A binder for this site on an AsnC family protein has to satisfy two kinds of chemistry at once. A helix presents greasy side chains among charged ones, while a neighbouring strand offers backbone groups and small hydroxyls that need well-aligned hydrogen-bond partners.

The target sequence is: MDELDIKIINIISNNARISHEEISRNLHISRQAIHQRIKRLEENGVIKGYKSIIDWTELGEDTRAYIYVKVNMLNFKEDIKQYINIVVPNVVVEECQRIHGDWCIVIKVRAKSTTDITNFIDQLWKVKSTMDTSTTFILSTIIEDGIK

The starting binder, a nanobody, is: QVQLVESGGGLVQPGGSLRLSCAASGSTSGTFAMGWYRQAPGKQRELVAHIFLSGNTDYADSVKGRFTISRDNAKNTVYLQMNSLKPEDTAVYYCNEIRSTTTGGRITVRINYDSWGQGTQVTVSS

Here is the predicted structure of the unmutated complex.
């Protein structure tokens, strides 16, 4: 990865809808060269994907939470797939990270109601590794994915 | 806290049925779920079934379709109806709770490790 690739990444990270023609003009590189470099960055996994950043409260998904899970480490490797495969109506898992400390994983969810969050917690407790869960609700979002 | 008393065990022939009871007394206001567990000689205690405050239930694969967990709120009692019993169901059966507490806007759910009782013996043999 060279300096020009880094410049392309910086442009796209700030505006993913920018045209390759505009990038070409800014960097004084042919449009075809820009296309080829972006394709390589995608194929190599440097650009992992593109998503819209959506205010889900406008769509009635007002309930958001962090759910911390303490797990029995003897079974965790087999059970991590069960955690990430949980599907509950009206609940979307936005993030799932393994963390250091007394808690082992943290799951960020959005949902339509607190009842939906309770149903998700019920499913967490069906995974045999689960020892404790702790849920804290998000009051408001100040910055998300770098958007103020 | 909650006090839990198991009853209803006994000797039964293969294919028979038993109904276990778990009577709760004391404060049940923090109960997230009730569960039945069993321990055979020389084996670790294992989950048999849960009934959650939400009304959802869950079962170990070895008992699905044969056992039914239910709750009578008026009596503060949880039942395990065991049908089509097999010799491998022989064990001491225990009930316990999973507790939910809310402190400072955080909801914590955990097994109540201090409430295990004596259990009730189930023996399935000819």
């Amino acid at each position: 990865m060279d300096e020009l690739d880094i410049k392309i990444i910086n442009i796209i990270s700030n505006n993913a809808r920018i045209s390759h023609e505009e990038i070409s003009r800014n960097l004084h590189i042919s449009r075809q060269a820009i296309h080829q470099r972006i394709k390589r960055l995608e194929e190599n996994g440097v650009i992992k994907g593109y998503k819209s950043i959506i205010d889900w409260t406008e769509l009635g998904e007002d309930t958001r939470a962090y759910i911390y899970v303490k797990v029995n480490m003897l079974n965790f490797k087999e059970d991590i797939k069960q955690y990430i495969n949980i599907v509950v109506p009206n609940v979307v898992v936005e993030e799932c990270q393994r963390i250091h400390g007394d808690w082992c994983i943290v799951i960020k969810v959005r949902a339509k109601s607190t009842t939906d969050i309770t149903n998700f917690i019920d499913q967490l407790w069906k995974v045999k590794s689960t020892m404790d869960t702790s849920t804290t609700f998000i009051l408001s979002t100040i910055i998300e994915d770098g958007i103020k | 806290q909650v006090q839990l008393v198991e009853s209803g065990g006994g000797l039964v022939q293969p294919g028979g049925s038993l109904r276990l009871s778990c009577a709760a007394s004391g404060s049940t206001s923090g109960t997230f779920a009730m569960g039945w567990y069993r321990q055979a000689p020389g084996k670790q205690r294992e989950l048999v079934a849960h009934i959650f405050l939400s009304g959802n239930t869950d079962y170990a694969d070895s008992v699905k379709g044969r056992f039914t967990i239910s709750r009578d709120n008026a009596k503060n009692t949880v039942y395990l109806q065991m049908n089509s019993l097999k010799p491998e169901d022989t064990a001491v059966y225990y009930c316990n709770e999973i507790r939910s507490t809310t402190t400072g806007g955080r909801i914590t759910v955990r097994i109540n490790y201090d409430s295990w009782g004596q259990g009730t013996q189930v023996t399935v043999s000819s």

Residues are numbered sequentially along each chain, not by an antibody scheme. All structures and outcomes described here are predicted by modelling, and none has been checked in the laboratory.

At the start, binder F32 (CDR1), F52 (CDR2) and I98, V109 and I111 (CDR3) gather around W125 of the target helix. In CDR2, S54 and N56 hydrogen-bond to target D122, and D58 rests against target K126. Binder I107 and V109 pair backbone to backbone with T135 and T133 of the target strand. Each mutant is compared with the reference, the best design so far, whose edits it inherits.

H50G/G105T/I111V gives a large predicted loss. In the reference, binder H50 grazes target W125, I111 packs against it, and G105 lies lightly on target T135 and T136. The mutant cannot be placed reliably, so its contacts are unknown. Shrinking two side chains near the tryptophan may leave a gap, or threonine may restrict a bend that glycine allows.

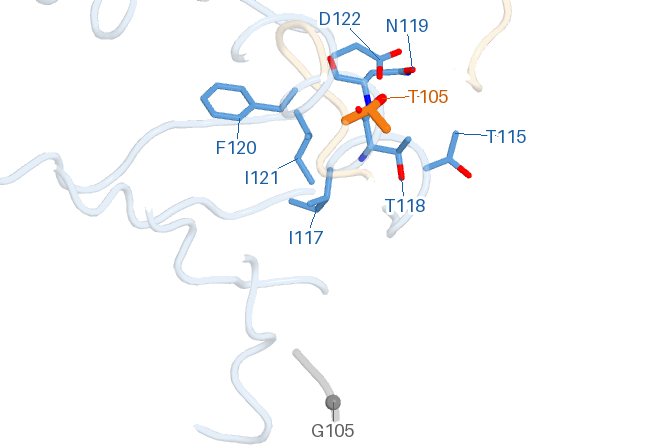
G105T overlaid on the reference pose near target T118, I121 and D122, with the old side chain gray, the new one orange and target residues blue. Only one of the repeated predictions is pictured each time, with dashes for its possible hydrogen bonds; only those that persist from model to model count as bonds in the text.

With F32M/F52G/Y113R, the modelled interaction gets much weaker, and no dependable pose emerges. Binder F32 and F52 together cover target I121, D122, W125 and K126, whereas Y113 in CDR3 only brushes target M131. Exchanging one ring for a flexible chain and deleting the other plausibly removes much of the surface that fits the helix.

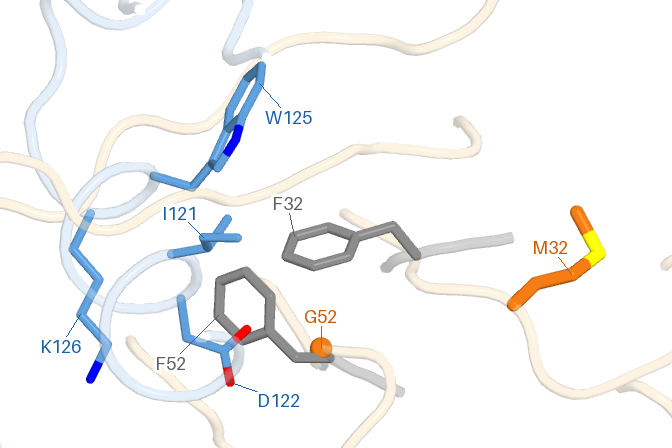
F32M and F52G overlaid on the reference pose, with target I121, D122, W125 and K126.

H50N/I111N/Y113Q also brings a large predicted loss. Small polar amides replace two binder residues beside target W125 and one beside target M131, and the binding mode becomes uncertain. Amides are costly to bury without hydrogen-bond partners, so they may suit this nonpolar patch poorly.

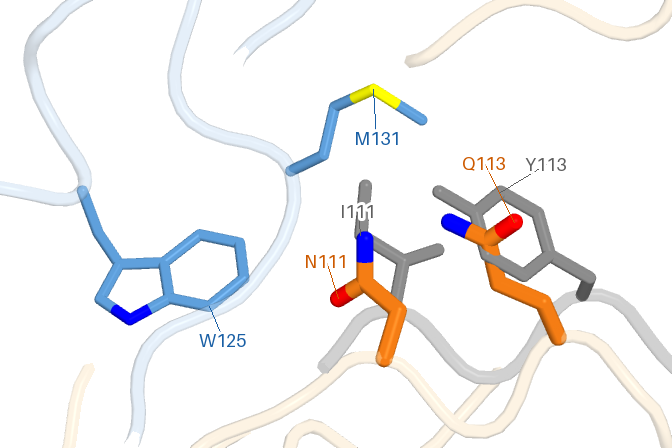
I111N and Y113Q with target W125 and M131.

S54T/R106L/Y113L weakens the modelled interaction sharply. Binder R106, in CDR3, hydrogen-bonds to target S134 and lies against T136 of the same strand. A leucine side chain cannot make that bond, and threonine adds a branch where binder S54 meets target D122. Without a trustworthy pose, the blame cannot be divided.

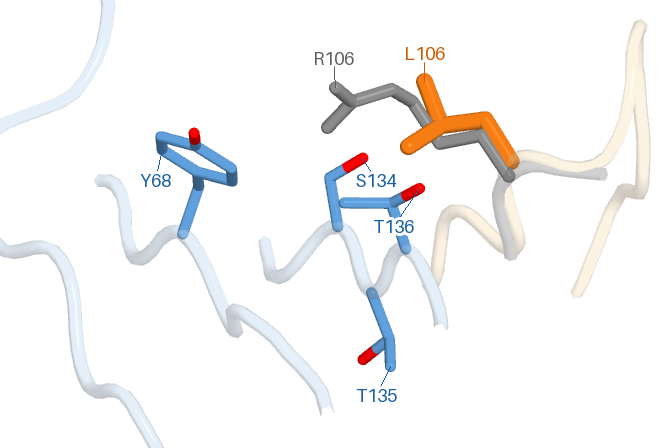
R106L with target Y68, S134, T135 and T136.

F32Y/I107T/V109I makes the modelled interaction stronger, and this mutant becomes the reference. Binder Y32 still packs against target W125 and now hydrogen-bonds to both the side chain and backbone of target D122. Binder T107 gives up contact with target F137 but keeps the strand pairing, as does I109, which stays against the tryptophan. The unedited binder T108 gains packing and a hydrogen bond with target S134, while S54 and N56 ease away from target D122. Adding a hydroxyl while keeping the ring is a likely source of the gain, although no edit is isolated.

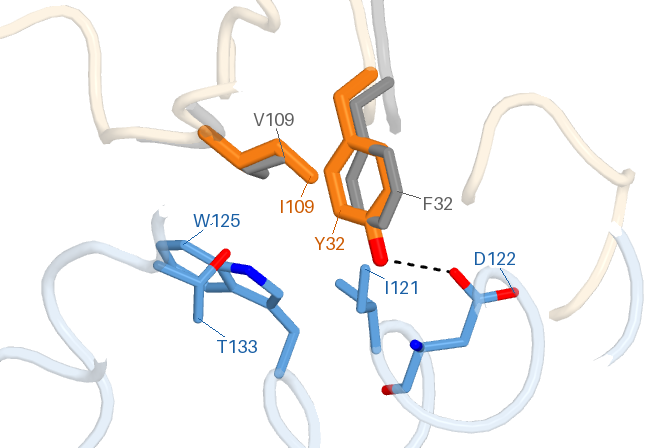
V109I and F32Y with target I121, D122, W125 and T133.

For Y32I/D58Q/I98S, the predicted loss is large and the pose unresolved. Isoleucine cannot supply binder Y32's hydrogen bonds to target D122, and serine offers little of I98's nonpolar surface to target W125. Glutamine also removes a negative charge next to target K126. Any of these could contribute.

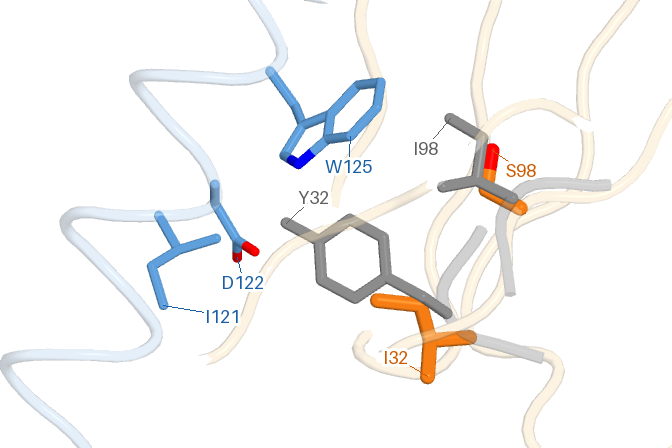
Y32I and I98S overlaid on the reference pose, with target I121, D122 and W125.

The modelled interaction is much weaker with S54L/T107N/I109V, which yields no credible placement. Valine at binder position 109 already paired with the target strand in the starting design, so suspicion falls more on the other edits. Leucine puts hydrocarbon near the charged target D122, and asparagine favors strand geometry less than threonine does.

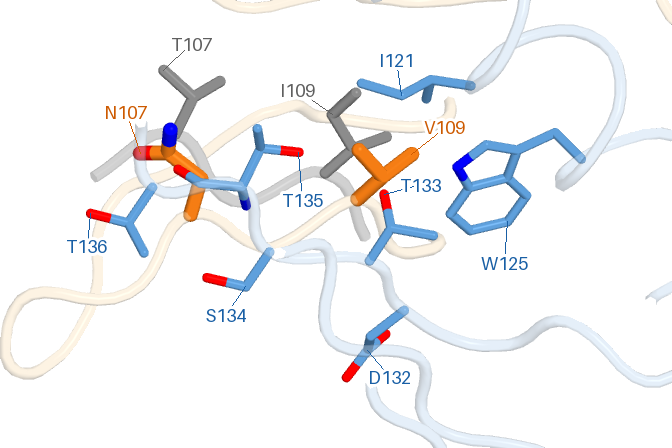
T107N and I109V overlaid on the reference pose, with target W125, T133 and T135.

S54G/D58E/G105R produces a large predicted loss. Binder S54 and G105 touch the target only lightly, and glutamate keeps the charge of D58 beside target K126. The old contacts do not explain the result, and the mutant's own cannot be established.

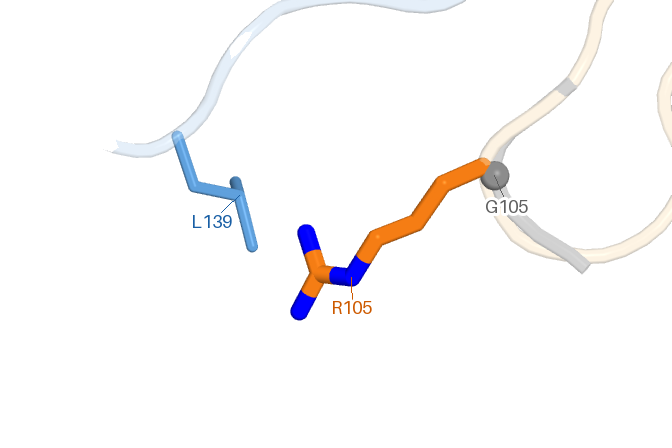
G105R with target L139.

I98V/T108K/R110Y leaves the modelled interaction weaker. Binder V98 still meets target W125, and Y110 lies against target D132 as R110 did. Binder K108, however, trades threonine's hydrogen bond and packing with target S134 for contact with target W103, and Y32 loses its bond to the backbone of target D122. The lost bonds may account for the decline, as may removing a positive charge beside an aspartate.

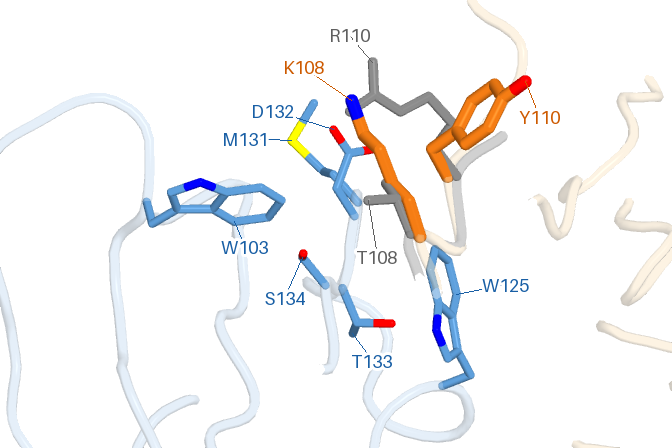
T108K and R110Y with target W103, D132 and S134.

A large predicted loss follows D58Y/R106K/I109M, along with an indeterminate pose. In the reference, binder R106 lies on target Y68 and bonds to S134 of the target strand. Lysine keeps the charge but lacks arginine's flat tip. Methionine removes a strand-favoring branch opposite target T133, and tyrosine removes the acid near target K126, so several causes are possible.

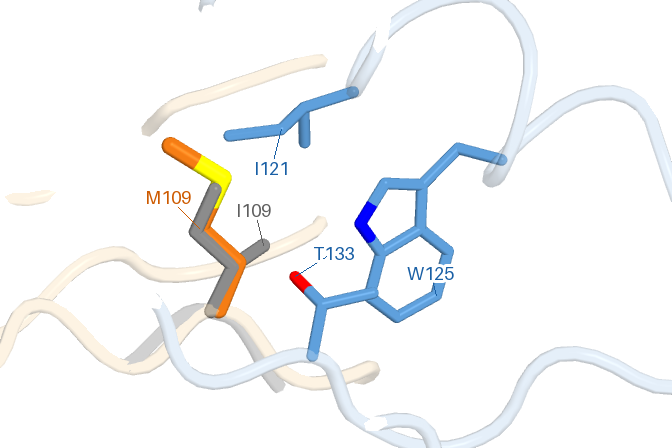
I109M with target I121, W125 and T133.

With S54Y/R106S/T108I, the modelled interaction gets weaker. Binder Y54 finds no lasting partner. Binder S106 hydrogen-bonds to target T136 in place of arginine's contacts with target Y68 and S134, and I108 covers that serine without bonding to it. Binder Y113 settles against target M131, but the new contacts apparently fail to repay the loss of both hydrogen bonds to target S134.

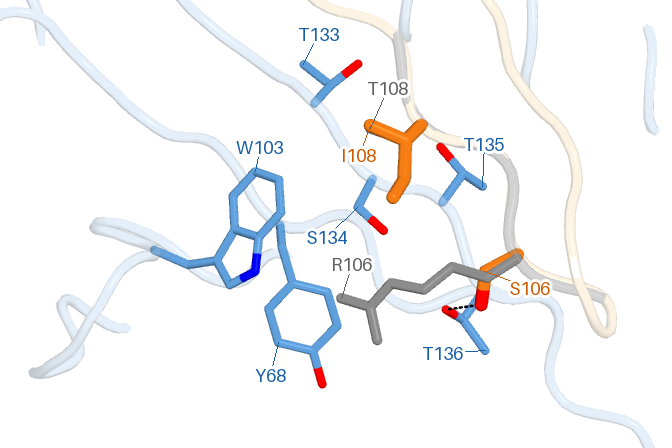
R106S and T108I with target Y68, S134 and T136.

D58E/R110W/Y113F weakens the modelled interaction greatly, leaving its geometry in doubt. Tryptophan replaces binder R110's positive charge beside target D132, while the other edits are conservative. This is another unplaceable mutant containing D58E, which hints that side-chain length matters near target K126, though that edit is never tested alone.

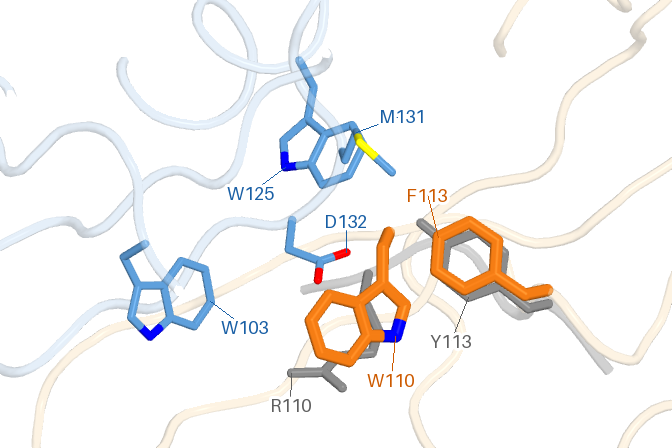
R110W and Y113F overlaid on the reference pose, with target W103, M131 and D132.

I109V/I111L/Y113E comes out as a predicted loss. Binder V109 preserves its backbone pairing and its contact with target W125. But L111 only skims the tryptophan that I111 packed against, Y32 loses its packing there too, and E113 has no persistent contact. A looser fit around target W125 is a reasonable explanation, since leucine and isoleucine share a size but not a shape.

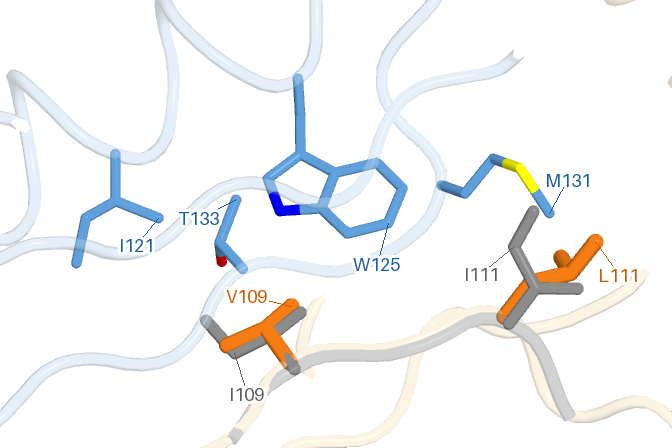
I109V and I111L with target I121, W125, M131 and T133.

D58N/T108P/I109L leads to a large predicted loss and no reliable model of the complex. Proline removes binder T108's hydroxyl from target S134 and constrains the backbone between two strand-pairing residues, which could disrupt the pairing. Leucine also reshapes the contact with target W125, and asparagine neutralizes the charge beside target K126.

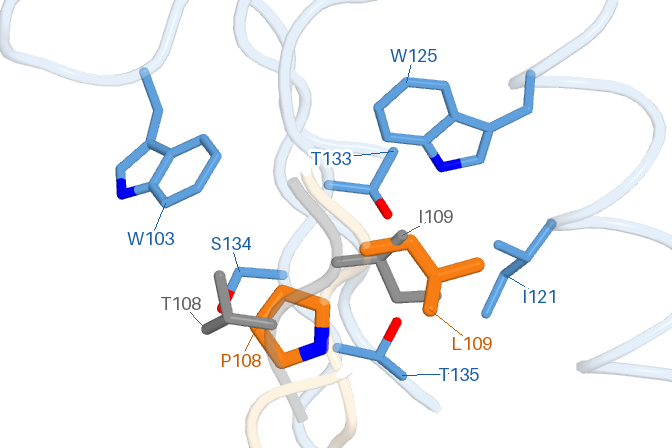
I109L and T108P overlaid on the reference pose, with target W125, T133, S134 and T135.

The modelled interaction becomes far weaker with F52G/I111L/Y113R. Glycine strips away the binder ring lying across target W125 and K126, and no convincing pose remains. I111L was compatible with a defined pose earlier, which points toward F52G or Y113R. These two always appear together, so their effects cannot be separated.

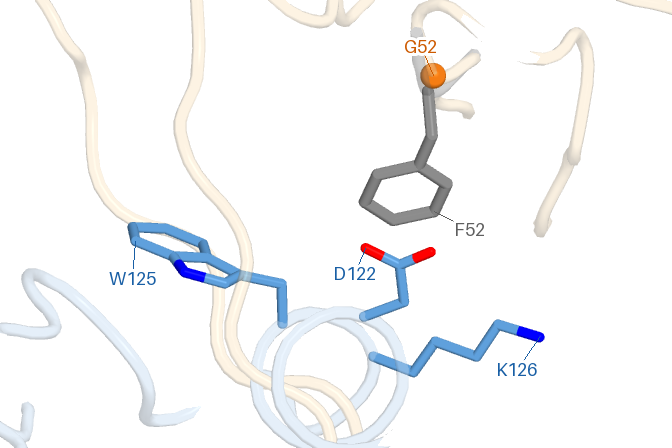
F52G overlaid on the reference pose, with target D122, W125 and K126.

A33M/R106G/T107V gives a large predicted loss, with the binder's position unsettled. Glycine removes R106's contacts with target Y68 and S134 and may loosen the backbone just before the residue paired with target T135. Binder A33, in CDR1, has no regular target contact, so a methionine there might act by crowding the binder's own loops.

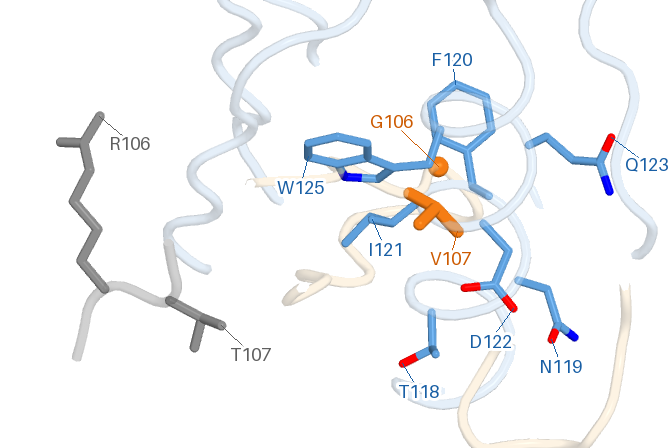
R106G and T107V overlaid on the reference pose, with target T118, I121, D122 and W125.

L53N/N56D/I98L makes the modelled interaction much stronger and becomes the reference. Binder N56 only grazed target D122, whereas D56 forms a salt bridge with target K126. Binder L98 keeps the packing on target W125, and position 53 has no stable target contact before or after. Elsewhere, binder R110 gains a salt bridge with target D132, and Y32 no longer packs on the tryptophan. The two charge pairs offer a plausible explanation, though the three edits share the credit.

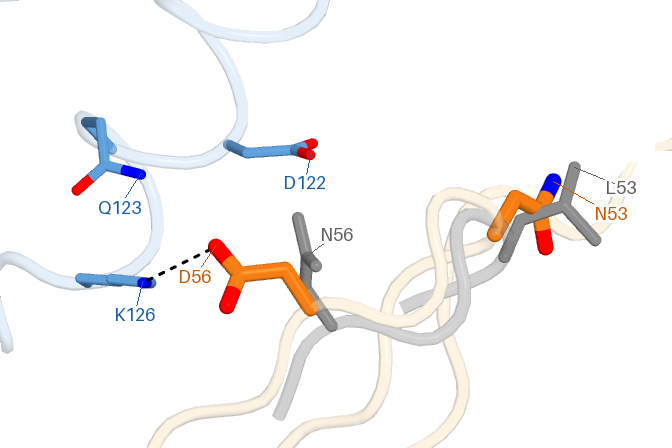
N56D and L53N with target D122, Q123 and K126.

This mutant is the best design overall, carrying F32Y/L53N/N56D/I98L/I107T/V109I. Its predicted gain over the start is large, and confidence in its modelled interface is moderate.

The final sequence is: QVQLVESGGGLVQPGGSLRLSCAASGSTSGTYAMGWYRQAPGKQRELVAHIFNSGDTDYADSVKGRFTISRDNAKNTVYLQMNSLKPEDTAVYYCNELRSTTTGGRTTIRINYDSWGQGTQVTVSS

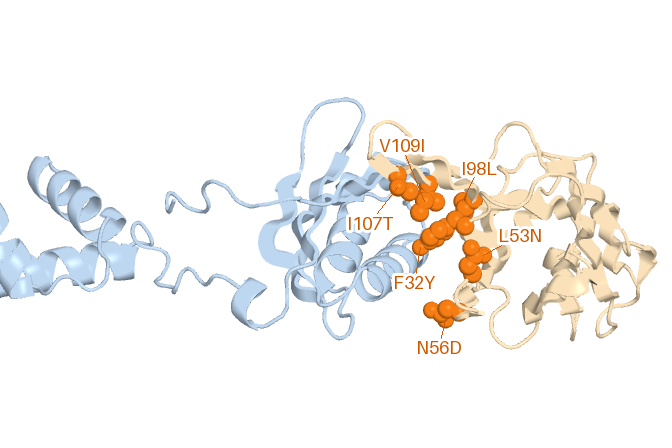
The final complex, with the target pale blue, the binder pale orange and side chains that differ from the start as orange spheres.

The predictions favor a binder that covers target W125 with nonpolar side chains and matches the polar groups around it. On the helix, that means an aromatic ring at binder position 52, leucine at 98 and isoleucine at 109, with isoleucine retained at 111. Binder Y32 packs on target T118 and I121 and joins S54 in hydrogen-bonding to target D122, while aspartates at 56 and 58 face target K126.

Along the strand, the predictions favor β-branched residues at binder positions 107 and 109, whose backbones pair with target T135 and T133. Binder R106 and T108 supply hydrogen bonds to target S134, and R110 supplies a positive charge for target D132. The changes to avoid are removing the rings at 32 and 52, putting small polar residues against the tryptophan, giving up the bonds to target S134, placing proline in the paired strand and replacing binder D58. Because every mutant combines edits, these preferences remain inferences about individual positions.